User: The target is an aromatic ring-opening dioxygenase: MEARDHKEFSLSIAFNHTIVAADDKQHSAYFLTTLFGLPDPVPAGHFLAVELGNGVTLDFAEPPPDVEYPPQHYAFLVSEEEFDEIYARILEQKIEHWADPRQSAHGINRNDGGRGTYFLDPAGHFMEIITRPYGWRP

The starting minibinder is: AREELLALLRSRGMSEEALAALEKALAEISEDDARRLIRSVRRQPKNSKTMAVRVIVSYGEYRGFPEEVIERFRQDL

Folding the sequences together gives this model.
């Protein structure tokens, strides 16, 4: 894990990284980087690290085989252009996707003035891409 | 583990043609890889052939399965 630069002005608390549980960390990490068009995952000790455009990392880790982990939800804010590219890959690869986390409506939602969709990764986590933050008002 | 994976995929609705193609590819991977695939497929909705196929395709692309095998599964989508 690398040392990080400290900011010297009033902005202070920032989300820096999280662990993503995966039965097969290489499979899950490469699924995401290939779908998002991100650089290949980087080994970091026992993790495979996927760095997002804002510097936050997802550290993919394999729990012991007999340890259950619940499905989690990971949402990614993307540009409209990135959404178009990712959604084209979702359609080309025929990845099932839904407008809502309950999987009741196929496709895209237009919540909060943007676009959003949900899909599952190889570990069964709900992945979401959105073009506008939830709750944002003009 | 290979036989268990094939049985699991059959229960998810895979065609016998796709299973035959996969069986050939599985002879070239480890039993541990087959066990990893079983766990990944089981993470997908039980009644979704499409999601089971997606898991196999993405794994095959990552692991370097012969393109013919990957394409055979894509045709099941």

Model: All the structures here, and the effects of every swap, are inferred from computer predictions rather than measured.

User: The binder's R54, in helix 4, hydrogen-bonds to the side chain and backbone of target Q93 and rests against Q93 and I95. What's the verdict on R54W?

Model: Neutral. Predicted binding is about unchanged, so the parent sequence stays. W54 lies against target F31 and I95, while binder Q44 loses its hydrogen bond to the backbone of target P122. Hydrophobic contact may roughly offset the lost polar bonds.

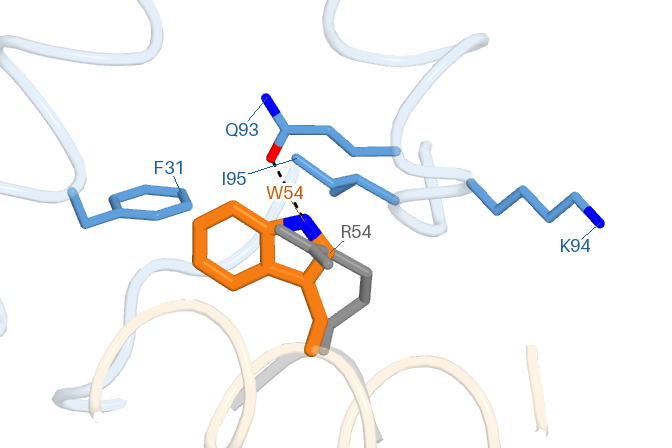
R54W near target F31, Q93, K94 and I95, with the old side chain gray, the new one orange and target residues blue. The close-ups each come from a single predicted structure, whose polar contacts are dashed; only those that persist from model to model count as bonds in the text.

User: Binder Y59, in helix 4, leans on target H27 and hydrogen-bonds to it through its own backbone. Should Y59H be considered a gain-of-binding variant?

Model: No, it's predicted to lose binding. The design has no reliable pose, but the smaller ring may cover H27 less well.

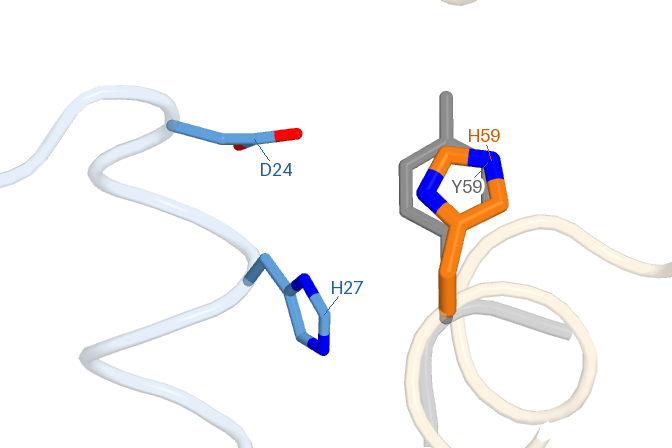
Y59H with target D24 and H27.

User: Back at binder R54, next to target Q93 and I95, is binding diminished in the R54D variant?

Model: Yes, predicted binding is greatly diminished, and the binder's placement is uncertain. Since uncharged tryptophan is tolerated, the likely trouble is the new negative charge, perhaps repelled by target E96.

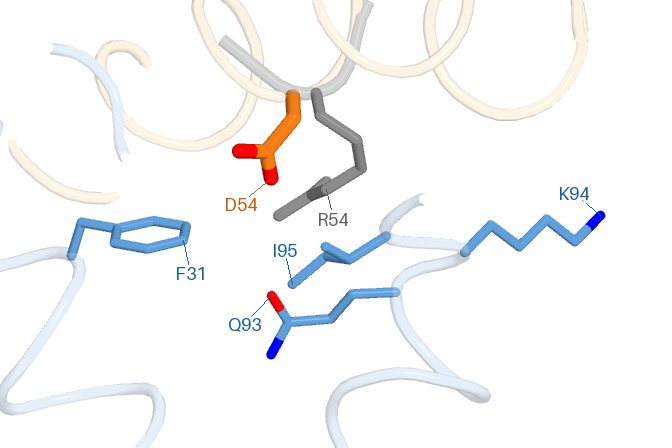
R54D laid onto the parent's pose, with target F31, Q93, K94 and I95.

User: Y59Q replaces the binder's ring against target H27 with an amide. Is that a help, a hindrance, or neither?

Model: A major hindrance to predicted binding. No dependable pose emerges, but glutamine costs more than histidine, suggesting that an aromatic ring matters here.

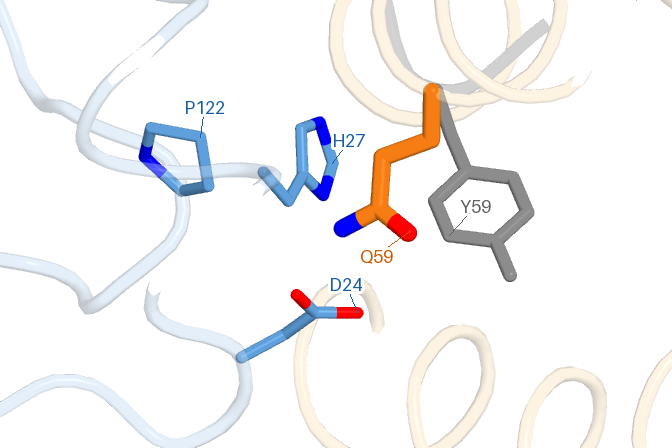
Y59Q laid onto the parent's pose, with target D24, H27 and P122.

User: Binder S58, in helix 4, hydrogen-bonds to target H27. Is binding gained or reduced with S58H?

Model: Sharply reduced, according to the prediction. The new contacts are unclear; histidine may be too bulky for the space serine occupies.

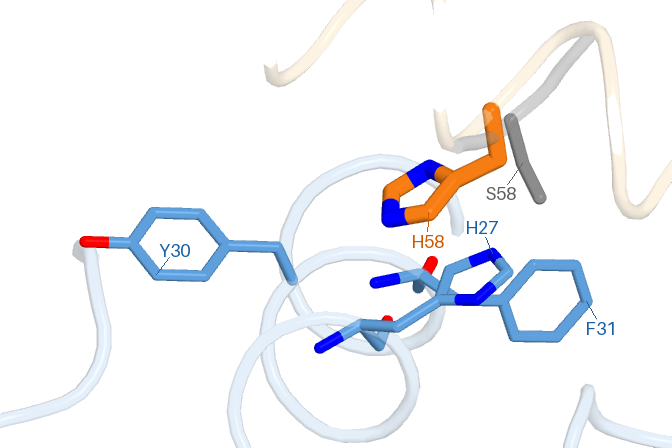
S58H laid onto the parent's pose, with target H27, Y30 and F31.

User: Binder R43, in helix 3, forms a salt bridge with target D23, hydrogen-bonds to Y69's backbone and side chain, and lies against Y69 and A123. Assume R43A is introduced. Is binding predicted to drop?

Model: Yes, it's predicted to drop steeply, with no trustworthy pose. A methyl group cannot supply those polar bonds, which probably explains the loss.

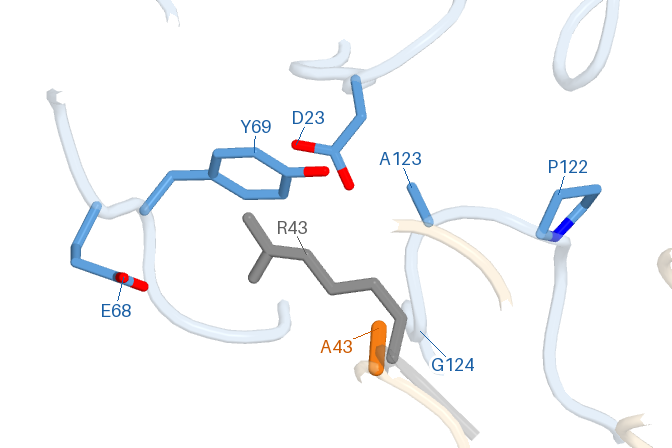
R43A laid onto the parent's pose, with target D23, E68, Y69 and A123.

User: Binder R36, also in helix 3, touches target D24 and forms a salt bridge with E62. What's the verdict on R36N?

Model: Unfavorable, with weaker predicted binding. The pose is uncertain, but short, neutral asparagine presumably suits this acidic patch less well.

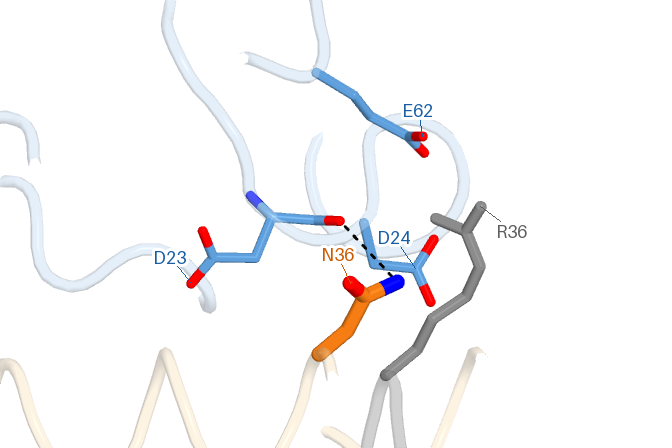
R36N with target D23, D24 and E62.

User: A turn along, binder R39 rests on target D23. Should R39E be considered a gain-of-binding variant?

Model: No, predicted binding falls heavily, and the binder cannot be placed reliably. Glutamate probably repels D23, where arginine offers a complementary charge.

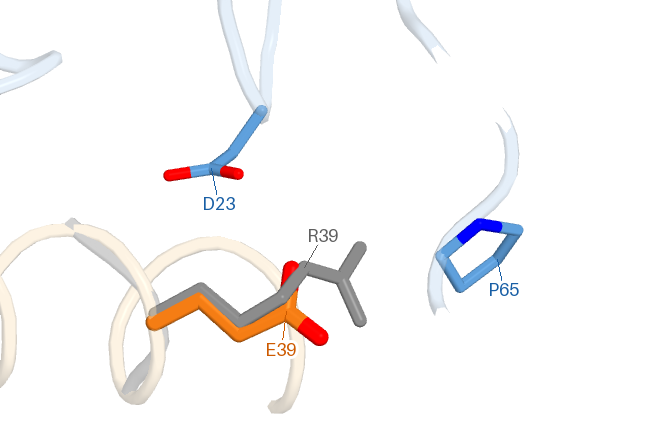
R39E laid onto the parent's pose, with target D23 and P65.

User: R43Q puts a neutral polar group in place of the binder arginine that meets target D23, Y69 and A123. Is binding diminished?

Model: Yes, greatly diminished in the prediction, with no settled pose. Polarity alone seems insufficient without arginine's charge and reach.

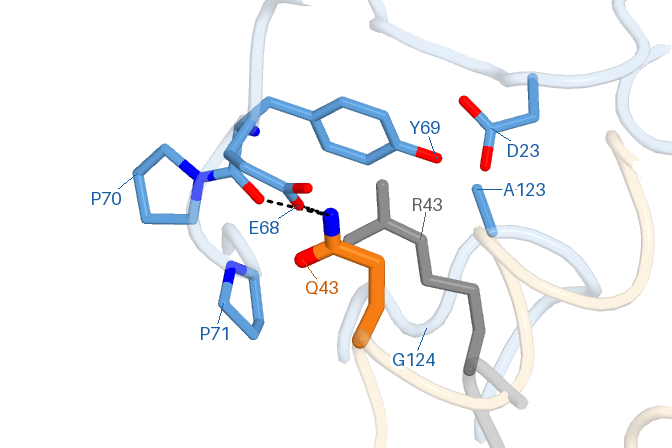
R43Q with target D23, E68, Y69 and A123.

User: Binder M51, in helix 4, sits against target E96. Could you give me your verdict on M51T: a help, a hindrance, or neither?

Model: A large help to predicted binding, and this design becomes the parent sequence. T51 still sits against E96, so the contacts don't explain the gain. A compact polar side chain may simply be a better neighbor for glutamate.

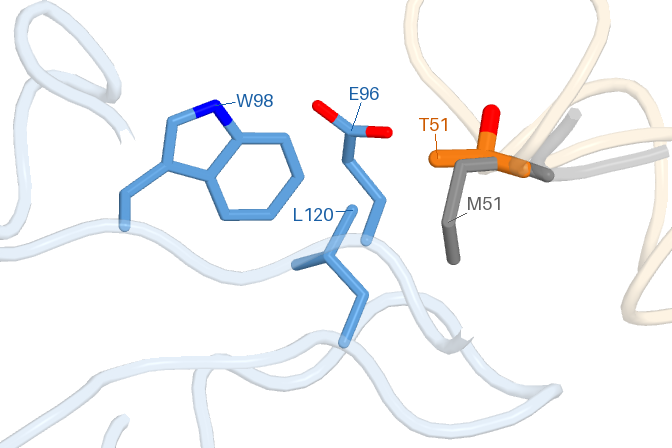
M51T with target E96, W98 and L120.

User: Binder I38, in helix 3, makes no consistent contact with the target. Is binding gained or reduced with I38L?

Model: Gained, by prediction, so I38L joins M51T in the parent sequence. L38 has no lasting target contact either. The effect may be indirect, through the binder's own packing.

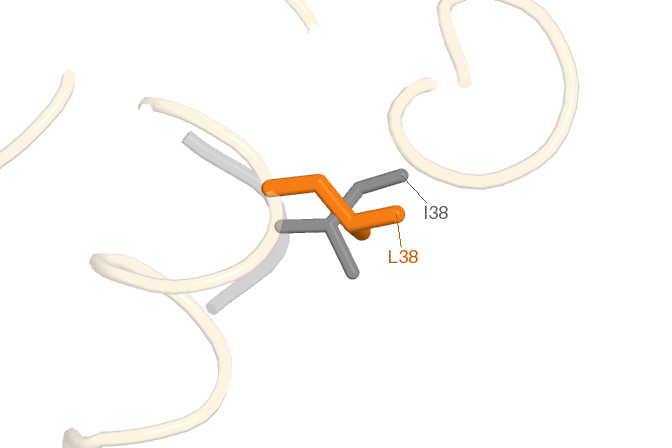
I38L, with no target residue close enough to draw.

User: In this parent, binder R43 pairs with target E68 as well as D23, and still meets Y69 and A123. Assume R43V is introduced. Is binding predicted to drop?

Model: Yes, it's predicted to drop a long way. V43 keeps only the A123 contact. A close approach of like charges, binder D33 and target D24, also disappears, but that apparently cannot make up for the missing salt bridges and hydrogen bonds.

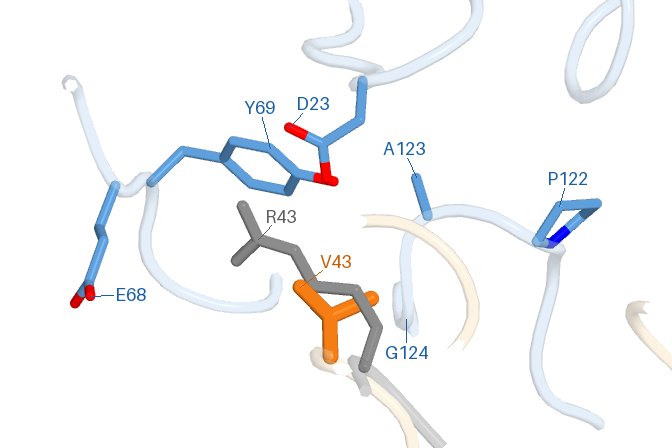
R43V with target D23, E68, Y69 and A123.

User: What's the verdict on Y59N, at the binder tyrosine that leans on target H27?

Model: Unfavorable, with much weaker predicted binding and no clear pose. Both amides fare badly, again suggesting that H27 favors a broad aromatic partner.

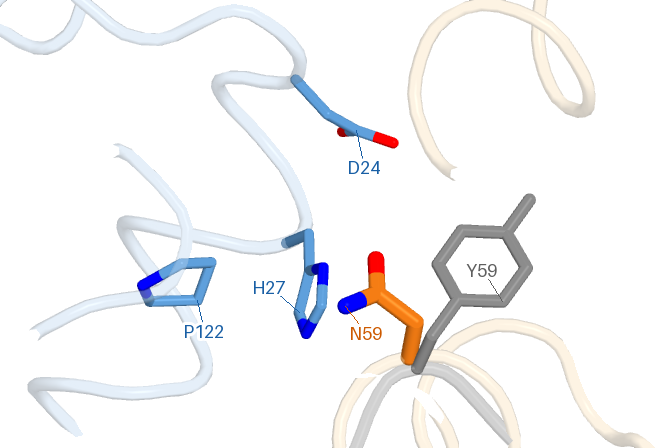
Y59N laid onto the parent's pose, with target D24, H27 and P122.

User: Binder V55, in helix 4, only grazes target H27. Should V55S be considered a gain-of-binding variant?

Model: No, it's predicted to lose a great deal. S55 still grazes H27, while binder Q44 loses its bond to the backbone of target P122 and binder D33 no longer sits close to target D24. The direct contact explains little; valine may support the packing that positions helix 4.

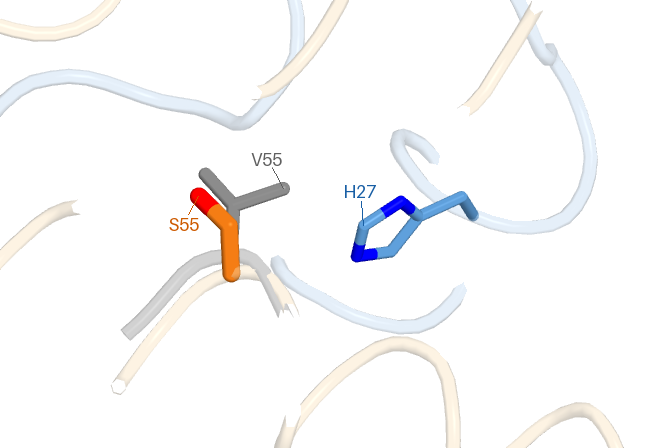
V55S with target H27.

User: S58Q lengthens the binder side chain that hydrogen-bonds to target H27. Is binding diminished?

Model: Yes, predicted binding is strongly diminished. Q58 reaches target F31, but the hydrogen bonds to H27 from position 58 and binder Y59's backbone both vanish. Binder T51 trades packing for a hydrogen bond with target E96, and binder R43 gains packing against target D23. As with histidine, extra bulk probably disturbs the fit around H27.

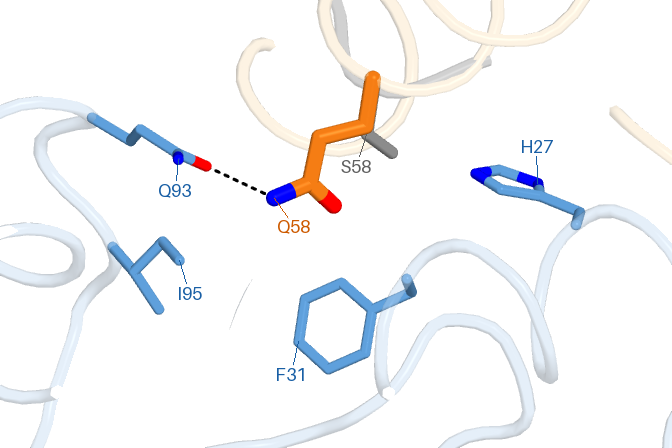
S58Q with target H27, F31, Q93 and I95.

User: Binder R54 now hydrogen-bonds to the backbone of target Q93 and touches Q93 and I95. Is R54N a help, a hindrance, or neither?

Model: A large help to predicted binding, and the swap is kept. N54 stays against I95 and hydrogen-bonds to the backbone of target K94 and E96. Its short amide can both donate and accept hydrogen bonds, which likely suits this backbone better than tryptophan or charged aspartate, although those swaps are made in a different parent sequence.

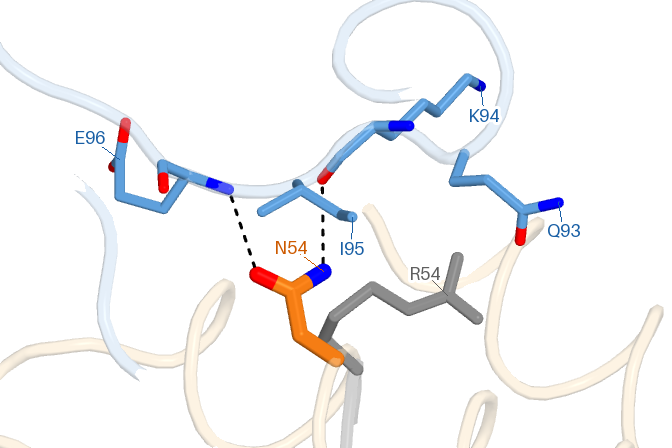
R54N with target Q93, K94, I95 and E96.

User: Which design comes out best overall?

Model: The one carrying I38L, M51T and R54N, which has a confidently modelled interface and far better predicted binding than the start: AREELLALLRSRGMSEEALAALEKALAEISEDDARRLLRSVRRQPKNSKTTAVNVIVSYGEYRGFPEEVIERFRQDL

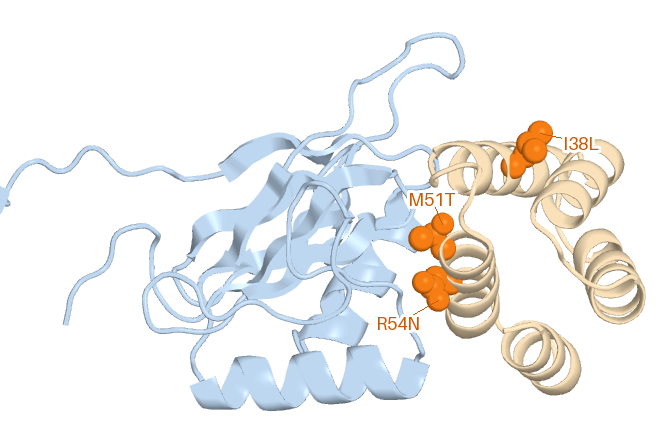
The whole final complex, with the target pale blue, the binder pale orange and side chains that differ from the start as orange spheres.

User: What does this target want from a binder?

Model: The predictions favor long, positive side chains along helix 3, where binder R36, R39 and R43 face the target's acidic loop residues D23, D24, E62 and E68. R43 also bonds to target Y69, and alanine, glutamine and valine all fall far short of it.

Along helix 4, they favor compact polar residues: T51 against target E96, N54 bonding to the backbone of target K94 and E96, and S58 bonding to target H27. An aromatic ring suits binder position 59, with tyrosine ahead of histidine. Leucine is preferred to isoleucine at 38 and valine to serine at 55, despite little direct contact. Binder Q44, P45, T50, Y62, R74 and L77 also meet the target, but no swap tests them.

The predictions argue against acidic residues at binder positions 39 and 54, loss of arginine at 36 or 43, bulk at 58, and amides in place of the ring at 59.